The target is a YybH family protein from Ancylobacter, and the sequence used may be one domain of it. The site spans a helix, neighbouring strands and their connecting loops. The binder is a 119-residue nanobody, numbered sequentially rather than by an antibody scheme. All structures and outcomes here are computed, and none is a measurement of binding.

Target: MASVFRAGESCAINKHRRGSHMSLLSVTNDVETRWNAAASPWDAAALADIYNDDALFFGLLPEFFVGRRAIEAYFSHYVGLYSGVSLSLVDQEIREISPTIVAAQGFGEIRNTHCDGLVVSSRVRTSLVMTRSAKGWGISLHHFSHIPASFPKRALPAEA

Starting nanobody: QVQLQESGGGLVQAGGSLRLSCAASGSTSRIIFVGWYRQAPGKLRELVAAIINGVGKGYADSVKGRFTISRDNAKNTVYLQMNSLKAEDTAVYYCNAKVTEDGRLQEYWGQGTQVTVSS

The predicted pose of the binder on its target:
């Protein structure tokens, strides 16, 4: 009984992988790869294409962006500013919510290459929800936020 | 509708320090880029330091380790701390801000502040 029933067949096809099963890391890697391809050189329409129609988005502007068209408008704010941008998702905790829904939370390392060649680097918090459709995995929720510079001690309960 | 006012320029001996300020007023909540550019006579304007979205920072190779860009959110002011100044740093320094409006990037410049480094 120990893993034997399912292990026999799983072991027999481990080199073939079970059809549509993908590792959770491969989902985030696929999205990261497509995002980077669209960002260098910066292409707002290609970036928005990674997002699902009803996606929810907080970038680093103060506004909330809802839907692919609004997300394209967000990325369009940066047209002409950068010759390229890269995002590395690092220290991600990844959860399968369902076979078609994956959540990931961690950090993003962003390198912005200005058109004059100057590189700006930053580290941000990221949360993503990715959903699978017939077209593959797309982003349904994406949140960038700043890492707080300090933690307000008076906002915490007194240490008992 | 952002207005930028630079200050802090002047004459300084080589090896000395200056701090430039760029005070922003108007619709400042939509600023996504603040950069310090400099231009010496007969030369192209060059970007020497930038702060993006209030937190991401970058420097030209010629100033790395000597210049530090920072922001005071309460004052809507960006600073350029310039240490170990060299004669080659002599230039007019301009503050530039890029602001998002209706899916378009708008650009604003200050009038510039002169920095002169005597050897």
């Amino acid at each position: 009984m120990a893993s034997v029933f399912r292990a026999g067949e799983s072991c027999a096809i481990n080199k073939h992988r079970r059809g549509s099963h993908m590792s959770l890391l491969s989902v985030t890697n696929d999205v990261e790869t497509r995002w980077n391809a669209a960002a260098s050189p910066w292409d707002a329409a290609a970036l928005a294409d990674i997002y699902n129609d009803d996606a929810l988005f907080f970038g680093l502007l103060p506004e909330f962006f809802v839907g692919r068209r609004a997300i394209e408008a967000y990325f369009s704010h940066y047209v002409g500013l950068y010759s390229g941008v890269s995002l590395s998702l690092v220290d991600q905790e990844i959860r399968e919510i369902s076979p078609t829904i994956v959540a990931a939370q961690g950090f993003g390392e962003i390198r912005n290459t200005h058109c004059d060649g100057l590189v700006v680097s930053s580290r941000v918090r990221t949360s993503l929800v990715m959903t699978r459709s017939a077209k593959g995995w797309g982003i349904s929720l994406h949140h960038f936020s700043h890492i707080p510079a300090s933690f307000p001690k008076r906002a915490l309960p007194a240490e008992a | 509708q952002v207005q930028l006012q630079e200050s802090g320029g002047g004459l300084v001996q080589a090896g000395g320090s200056l701090r430039l300020s760029c005070a922003a007023s108007g619709s400042t909540s939509r600023i996504i880029f603040v950069g310090w550019y400099r231009q010496a006579p007969g030369k192209l304007r060059e970007l020497v330091a930038a702060i993006i979205n209030g937190v991401g920072k970058g420097y030209a190779d010629s100033v790395k380790g000597r210049f530090t860009i920072s922001r005071d959110n309460a004052k809507n002011t960006v600073y350029l701390q310039m240490n170990s100044l060299k004669a080659e740093d002599t230039a007019v320094y301009y503050c530039n801000a890029k602001v998002t409006e209706d899916g378009r990037l708008q650009e604003y410049w200050g009038q510039g502040t002169q920095v002169t480094v005597s050897s």

At the start, CDR1 pairs R30 with target E63 in a salt bridge and sets I32 and F33 against target Y78, L81 and H114. CDR2 lies along the target's strands, with a backbone hydrogen bond from K57 to target S121. CDR3 meets target H77 and L81, and framework L47 rests on target H114 and L118. Each trial alters the incumbent, the best design so far.

## Trial 1

V55I/T100S is predicted to leave binding about the same. In CDR2, the larger I55 keeps valine's contact with target H146 and also reaches L60 and S122. In CDR3, S100 adds a hydrogen bond to its packing on target H77. Binder I52 loses target N112, which may offset these gains. The starting design remains the incumbent.

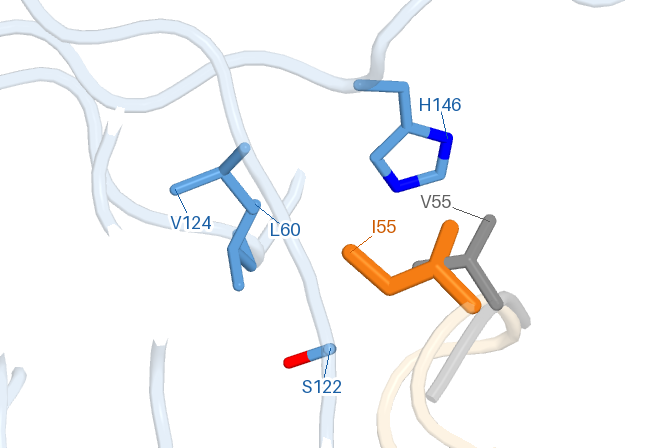
V55I (old side chain gray, new orange) with target L60, S122, V124 and H146 (blue). Throughout, dashed lines are the polar contacts of just the one model drawn; the text counts only contacts that most of the models share.

## Trial 2

R104T/L105M, both in CDR3, is expected to make little difference. R104 has no stable contact to lose, and threonine only grazes target H77. M105 also just brushes H77, giving up leucine's packing on target L81, so that packing appears dispensable here. Neither swap is kept.

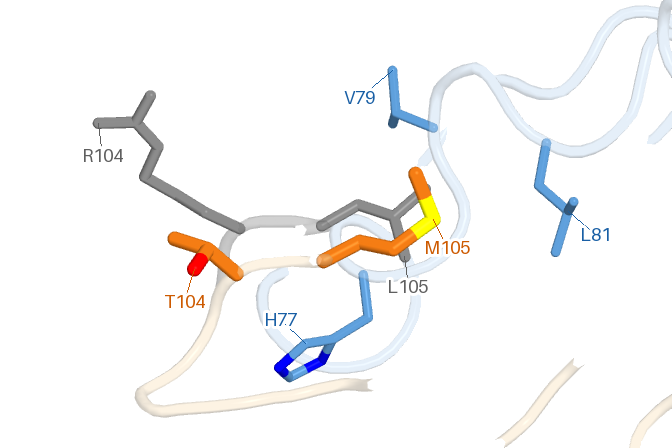
L105M and R104T with target H77, V79 and L81.

## Trial 3

With F33Y/Y59H, predicted binding is essentially unchanged. Tyrosine in CDR1 lies against target L81 and H114 just as phenylalanine does, and its hydroxyl finds no partner. Position 59 in CDR2 stays marginal, skimming target L118 with either ring. The incumbent stands.

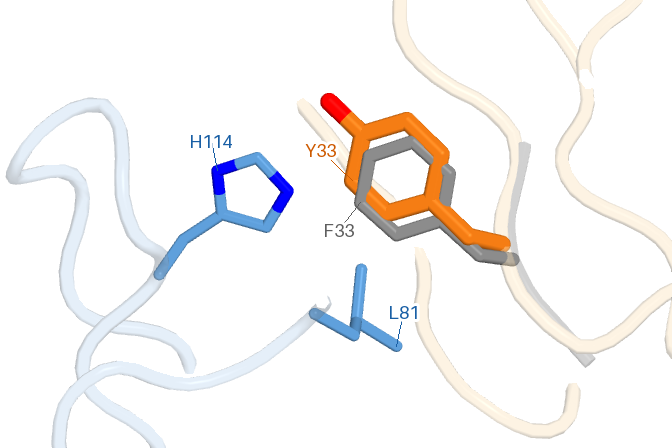
F33Y with target L81 and H114.

## Trial 4

G56K/R104P is predicted to impair binding severely, and the complex can no longer be modelled with confidence. G56 in CDR2 sits beside target V120, S121 and S122, where a long, charged lysine may fit poorly. Proline could equally distort CDR3. The effects cannot be separated, and both swaps are dropped.

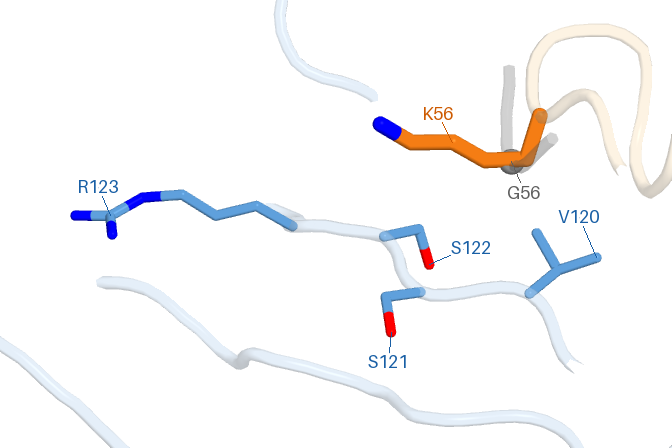
G56K with target V120, S121, S122 and R123.

## Trial 5

S29I/G58D is expected to hurt greatly, leaving no reliable binding mode. In the incumbent, S29 in CDR1 only brushes target P62, while G58 in CDR2 runs alongside target L118, V119 and V120. Aspartate would bring bulk and charge to that hydrophobic stretch, though I29 may also contribute. The pair is discarded.

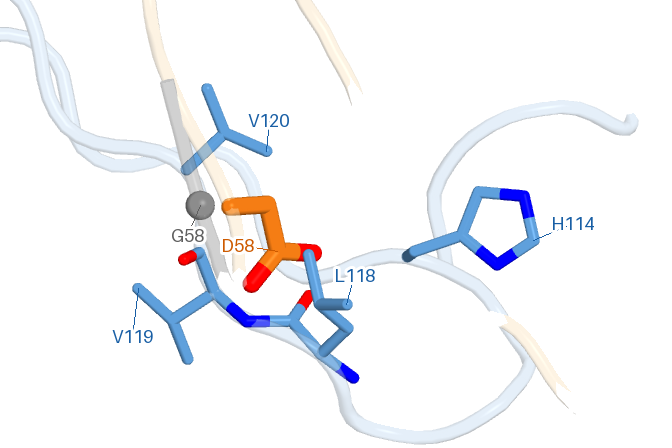
G58D, overlaid on the earlier design's pose, with target H114, L118, V119 and V120.

## Trial 6

Y59W/G103S is expected neither to help nor to hurt appreciably. Tryptophan remains at the fringe near target L118. In CDR3, S103 turns glycine's glancing contact into packing on target S76 and a hydrogen bond to the backbone of target A73, while binder I52 loses target N112. The new contacts bring no net gain, and the incumbent stays.

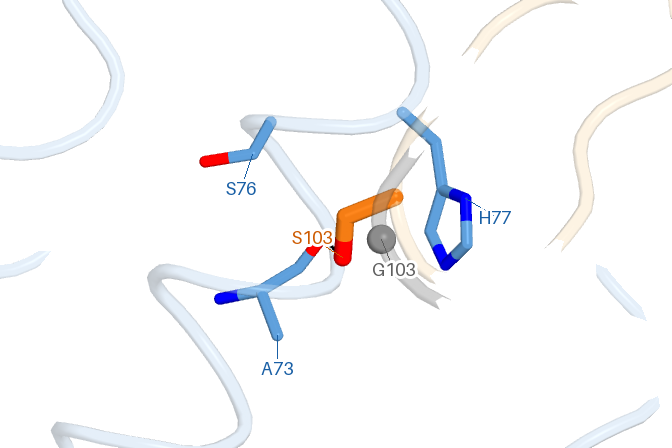
G103S with target A73, S76 and H77.

## Trial 7

G56H/L105N is predicted to improve binding. Histidine packs against target S122 and H146, where glycine offers almost no surface. N105 trades leucine's contact with target L81 for hydrogen bonds to the backbone of target H77 and V79, a role well suited to an amide. Binder N53 gains packing on target Y78, and I52 loses target N112. Either swap could drive the gain, and both enter the new incumbent.

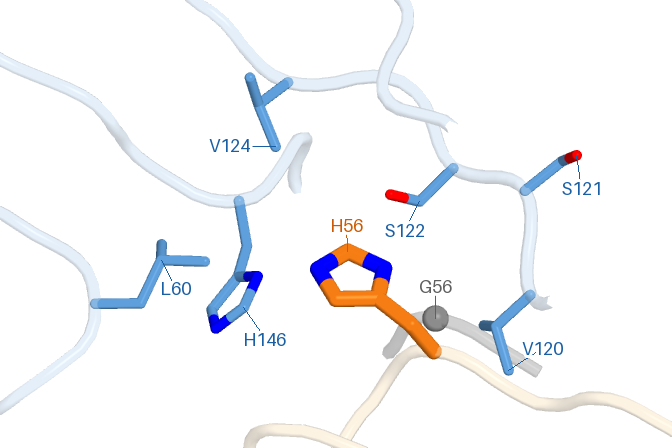
G56H with target L60, V120, S121, S122, V124 and H146.

## Trial 8

For F33M/I52V, the prediction is a large loss of binding. Methionine keeps target H114 but loses L81, and the shorter V52 in CDR2 keeps target V120 but no longer reaches Y82. Binder N53 also stops packing on target Y78. Thinner packing across the centre of the site is a plausible cause, though neither swap is isolated. Both are set aside.

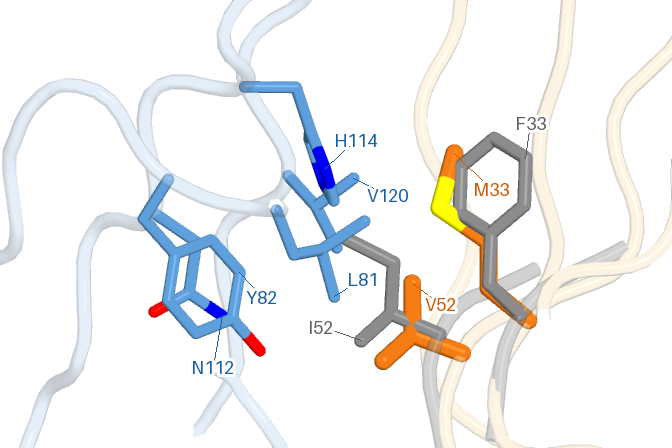
I52V and F33M with target L81, Y82, N112, H114 and V120.

## Trial 9

R30G/N53D is expected to hurt badly, and no credible complex emerges. Glycine cannot form the salt bridge with target E63. In CDR2, aspartate puts a charge where neutral N53 packs on target L60 and Y78 and hydrogen-bonds to Y78. Either change could be responsible, and the incumbent is retained.

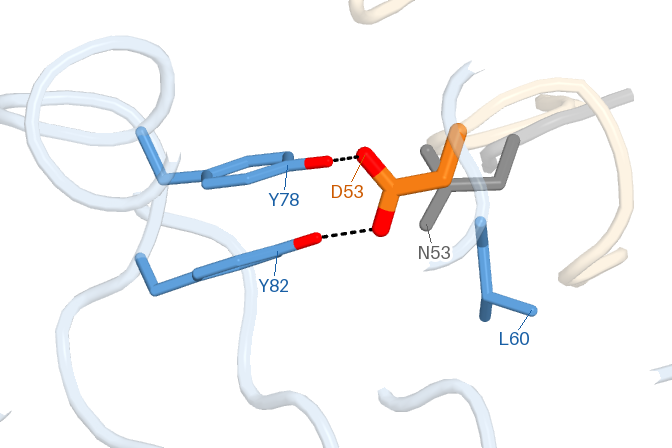
N53D with target L60, Y78 and Y82.

## Trial 10

H56K/G58W, both in CDR2, is predicted to impair binding sharply, with the nanobody's placement becoming uncertain. Lysine removes the ring that rests on target S122 and H146, and tryptophan probably crowds target L118 to V120. Both changes resemble earlier setbacks, but again they come paired. Neither is carried forward.

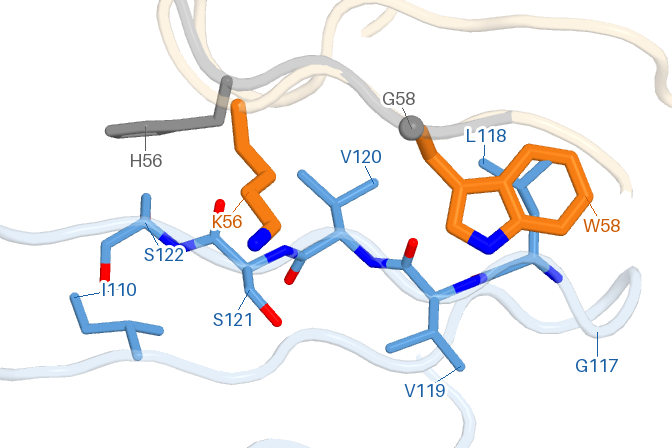
H56K and G58W, overlaid on the earlier design's pose, with target I110 and G117 to S122.

## Trial 11

I32G alone is expected to hurt substantially, and the model no longer settles on a trustworthy pose. In the incumbent, this CDR1 isoleucine packs on target Y78. Glycine removes that hydrophobic surface and may also loosen the loop. I32 is kept.

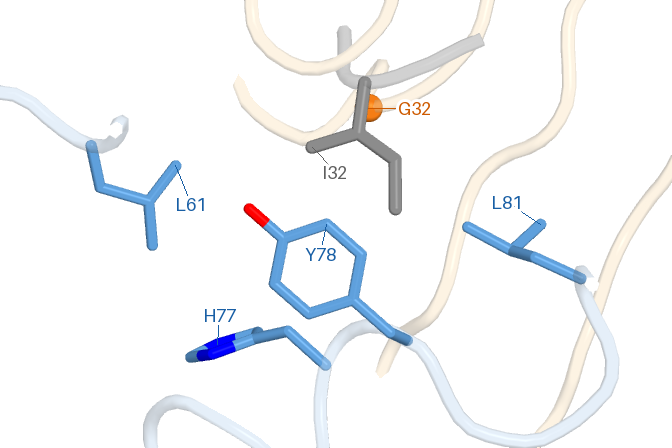
I32G with target L61, H77, Y78 and L81.

## Trial 12

I52Y/G58D brings a steep predicted drop in binding, again without a dependable structure. Tyrosine may fit poorly where isoleucine meets target Y82 and V120. However, G58D also features in the setback of trial 5 and could suffice on its own. The incumbent is unchanged.

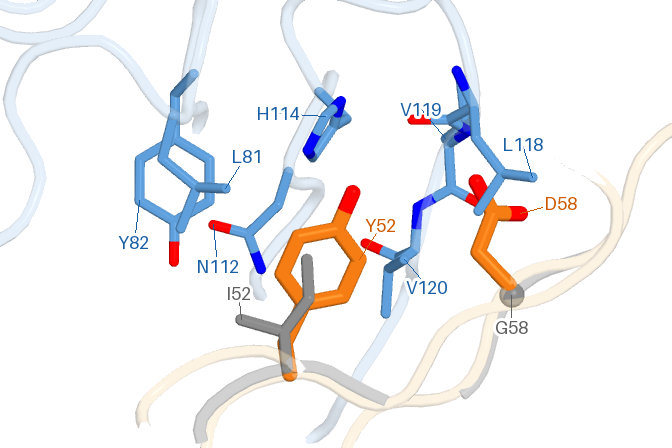
I52Y and G58D, overlaid on the earlier design's pose, with target L81, Y82, N112, H114 and L118 to V120.

## Trial 13

K57T/T100S is expected to help. Position 57, by now only grazing target V120, does the same as threonine. The smaller S100 keeps target H77 and adds L61. Around them, binder I32 picks up target L81 and I52 regains target N112. Binder Y37 loses a hydrogen bond to target D116, and N53 and H56 lose packing on target Y78 and H146, respectively.

These mixed shifts do not clearly explain the gain, and T100S brings no net benefit with a different partner in trial 1. Both swaps join the incumbent.

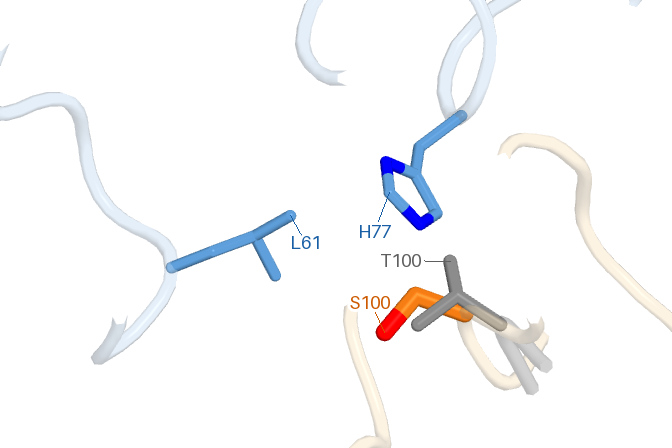
T100S with target L61 and H77.

## Trial 14

F33E is predicted to improve binding greatly. Glutamate gives up the ring's contact with target L81, but still packs on H114 and now hydrogen-bonds to both Y82 and H114. A carboxylate can accept hydrogen bonds from these polar rings, which phenylalanine cannot, and this probably underlies the gain.

In CDR3, N105 now packs on target L81, and a backbone hydrogen bond to target H77 passes from G103 to R104. In CDR2, N53 shifts from target L60 to H146, which V55 releases. This design becomes the incumbent.

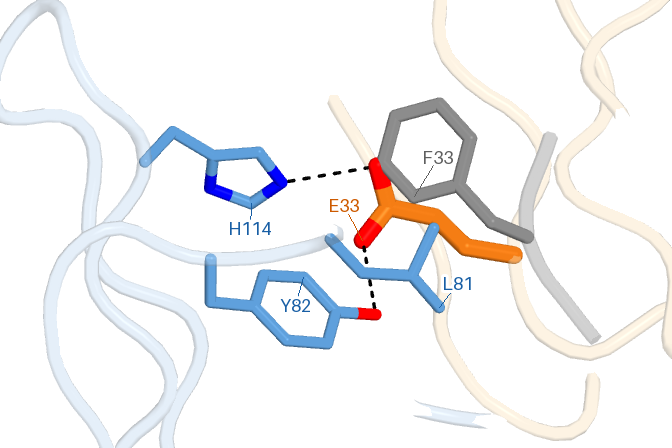
F33E with target L81, Y82 and H114.

## Trial 15

E33Q/N105V is expected to hurt considerably. Glutamine retains the hydrogen bonds to target Y82 and H114 but lacks the charge. Valine packs on target H77 and L81 but cannot replace asparagine's bonds to the backbone. Binder I32 loses target L81, R104 loses its bond to target H77, and S100 trades packing on H77 for a hydrogen bond. The lost charge, the lost backbone bonds or both may be responsible. E33 and N105 stay.

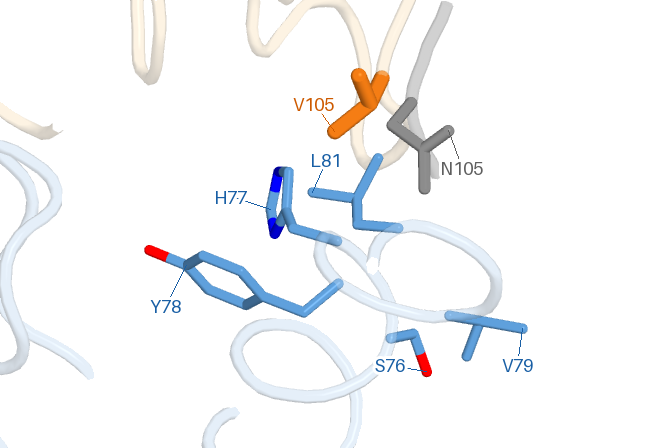
N105V with target S76, H77, Y78, V79 and L81.

## Trial 16

G58S by itself is predicted to impair binding heavily, and no convincing pose remains. Glycine makes only slight contact with target L118, V119 and V120, yet even serine is not tolerated. Together with the aspartate and tryptophan variants, this suggests that the position lacks room for a side chain or needs glycine's backbone freedom. G58 is retained.

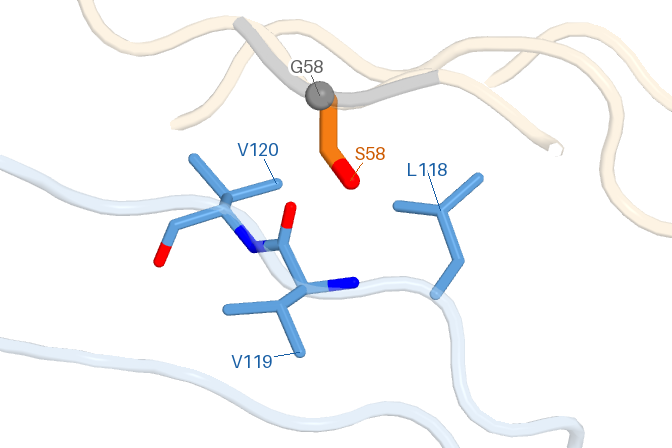
G58S, overlaid on the earlier design's pose, with target L118, V119 and V120.

## Trial 17

I52F/H56F leaves predicted binding roughly level. F52 keeps target V120 and exchanges Y82 and N112 for L60 and Y78. F56 extends beyond target S122 to R123, V124 and H146. Binder N53 gains a hydrogen bond to target H146, while E33 loses packing on target H114. The rings are accommodated without net benefit, so the incumbent holds.

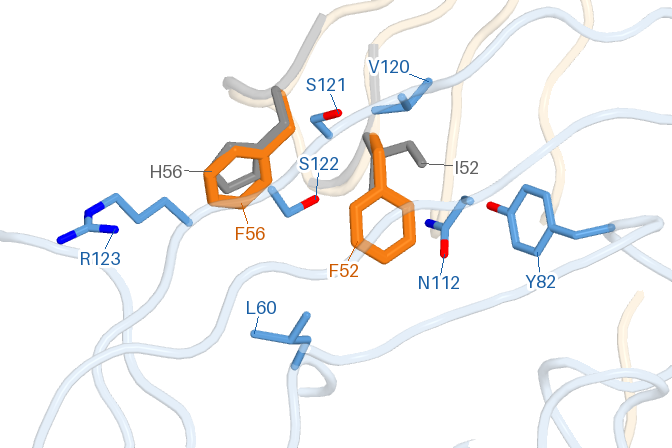
H56F and I52F with target L60, Y82, N112 and V120 to R123.

## Trial 18

N53S is expected to have little effect. Serine barely reaches target H146, against which asparagine packs, so this CDR2 contact seems to contribute little. The swap is not adopted.

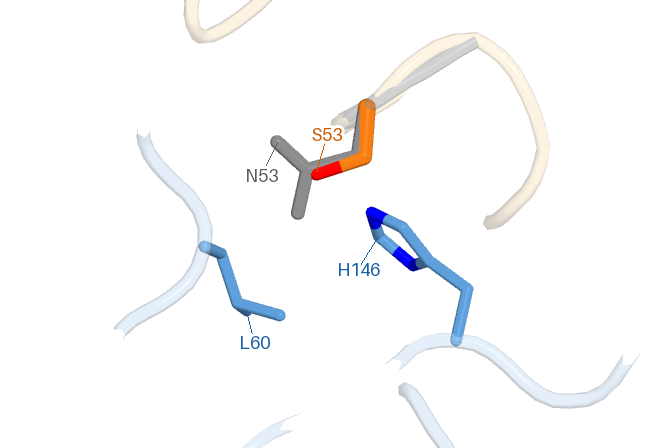
N53S with target L60 and H146.

## Final design and target preferences

The best design is that of trial 14, carrying F33E/G56H/K57T/T100S/L105N. Its interface is modelled confidently, and it is predicted to bind far better than the starting nanobody.

Final nanobody: QVQLQESGGGLVQAGGSLRLSCAASGSTSRIIEVGWYRQAPGKLRELVAAIINGVHTGYADSVKGRFTISRDNAKNTVYLQMNSLKAEDTAVYYCNAKVSEDGRNQEYWGQGTQVTVSS

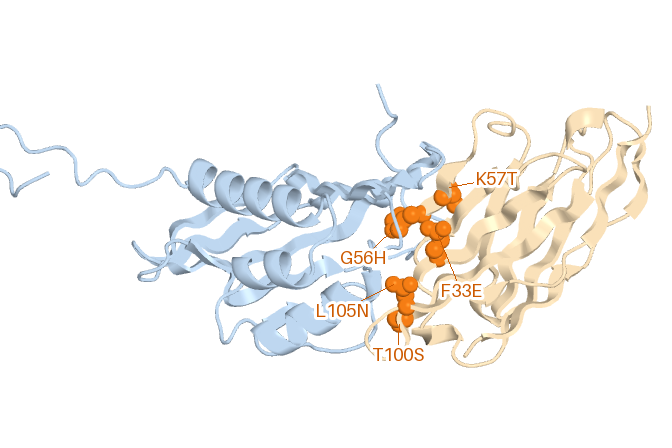
The final complex, with the target pale blue, the binder pale orange and side chains that differ from the start as orange spheres.

The clearest preferences come from single swaps. The predictions favor glutamate at binder position 33, hydrogen-bonding to target Y82 and H114, a hydrophobic isoleucine at 32 against target Y78 and L81, and glycine at 58 beside target L118 to V120.

Paired swaps give less certain support for a ring at binder position 56 against target S122, a sizeable hydrophobic residue at 52 against target V120, and asparagine at 105 bonding to the backbone of target H77 and V79. They also favor keeping T57 with S100, and the salt bridge from R30 to target E63. Binder position 53 accepts serine, and 59 accepts several rings.

The predictions argue against any side chain at 58 and against stripping the one at 32. Lysine at 56, valine at 52 and glutamine at 33 are suspect, although none is tested alone. Extra contacts at the edge of the site do not by themselves ensure better predicted binding.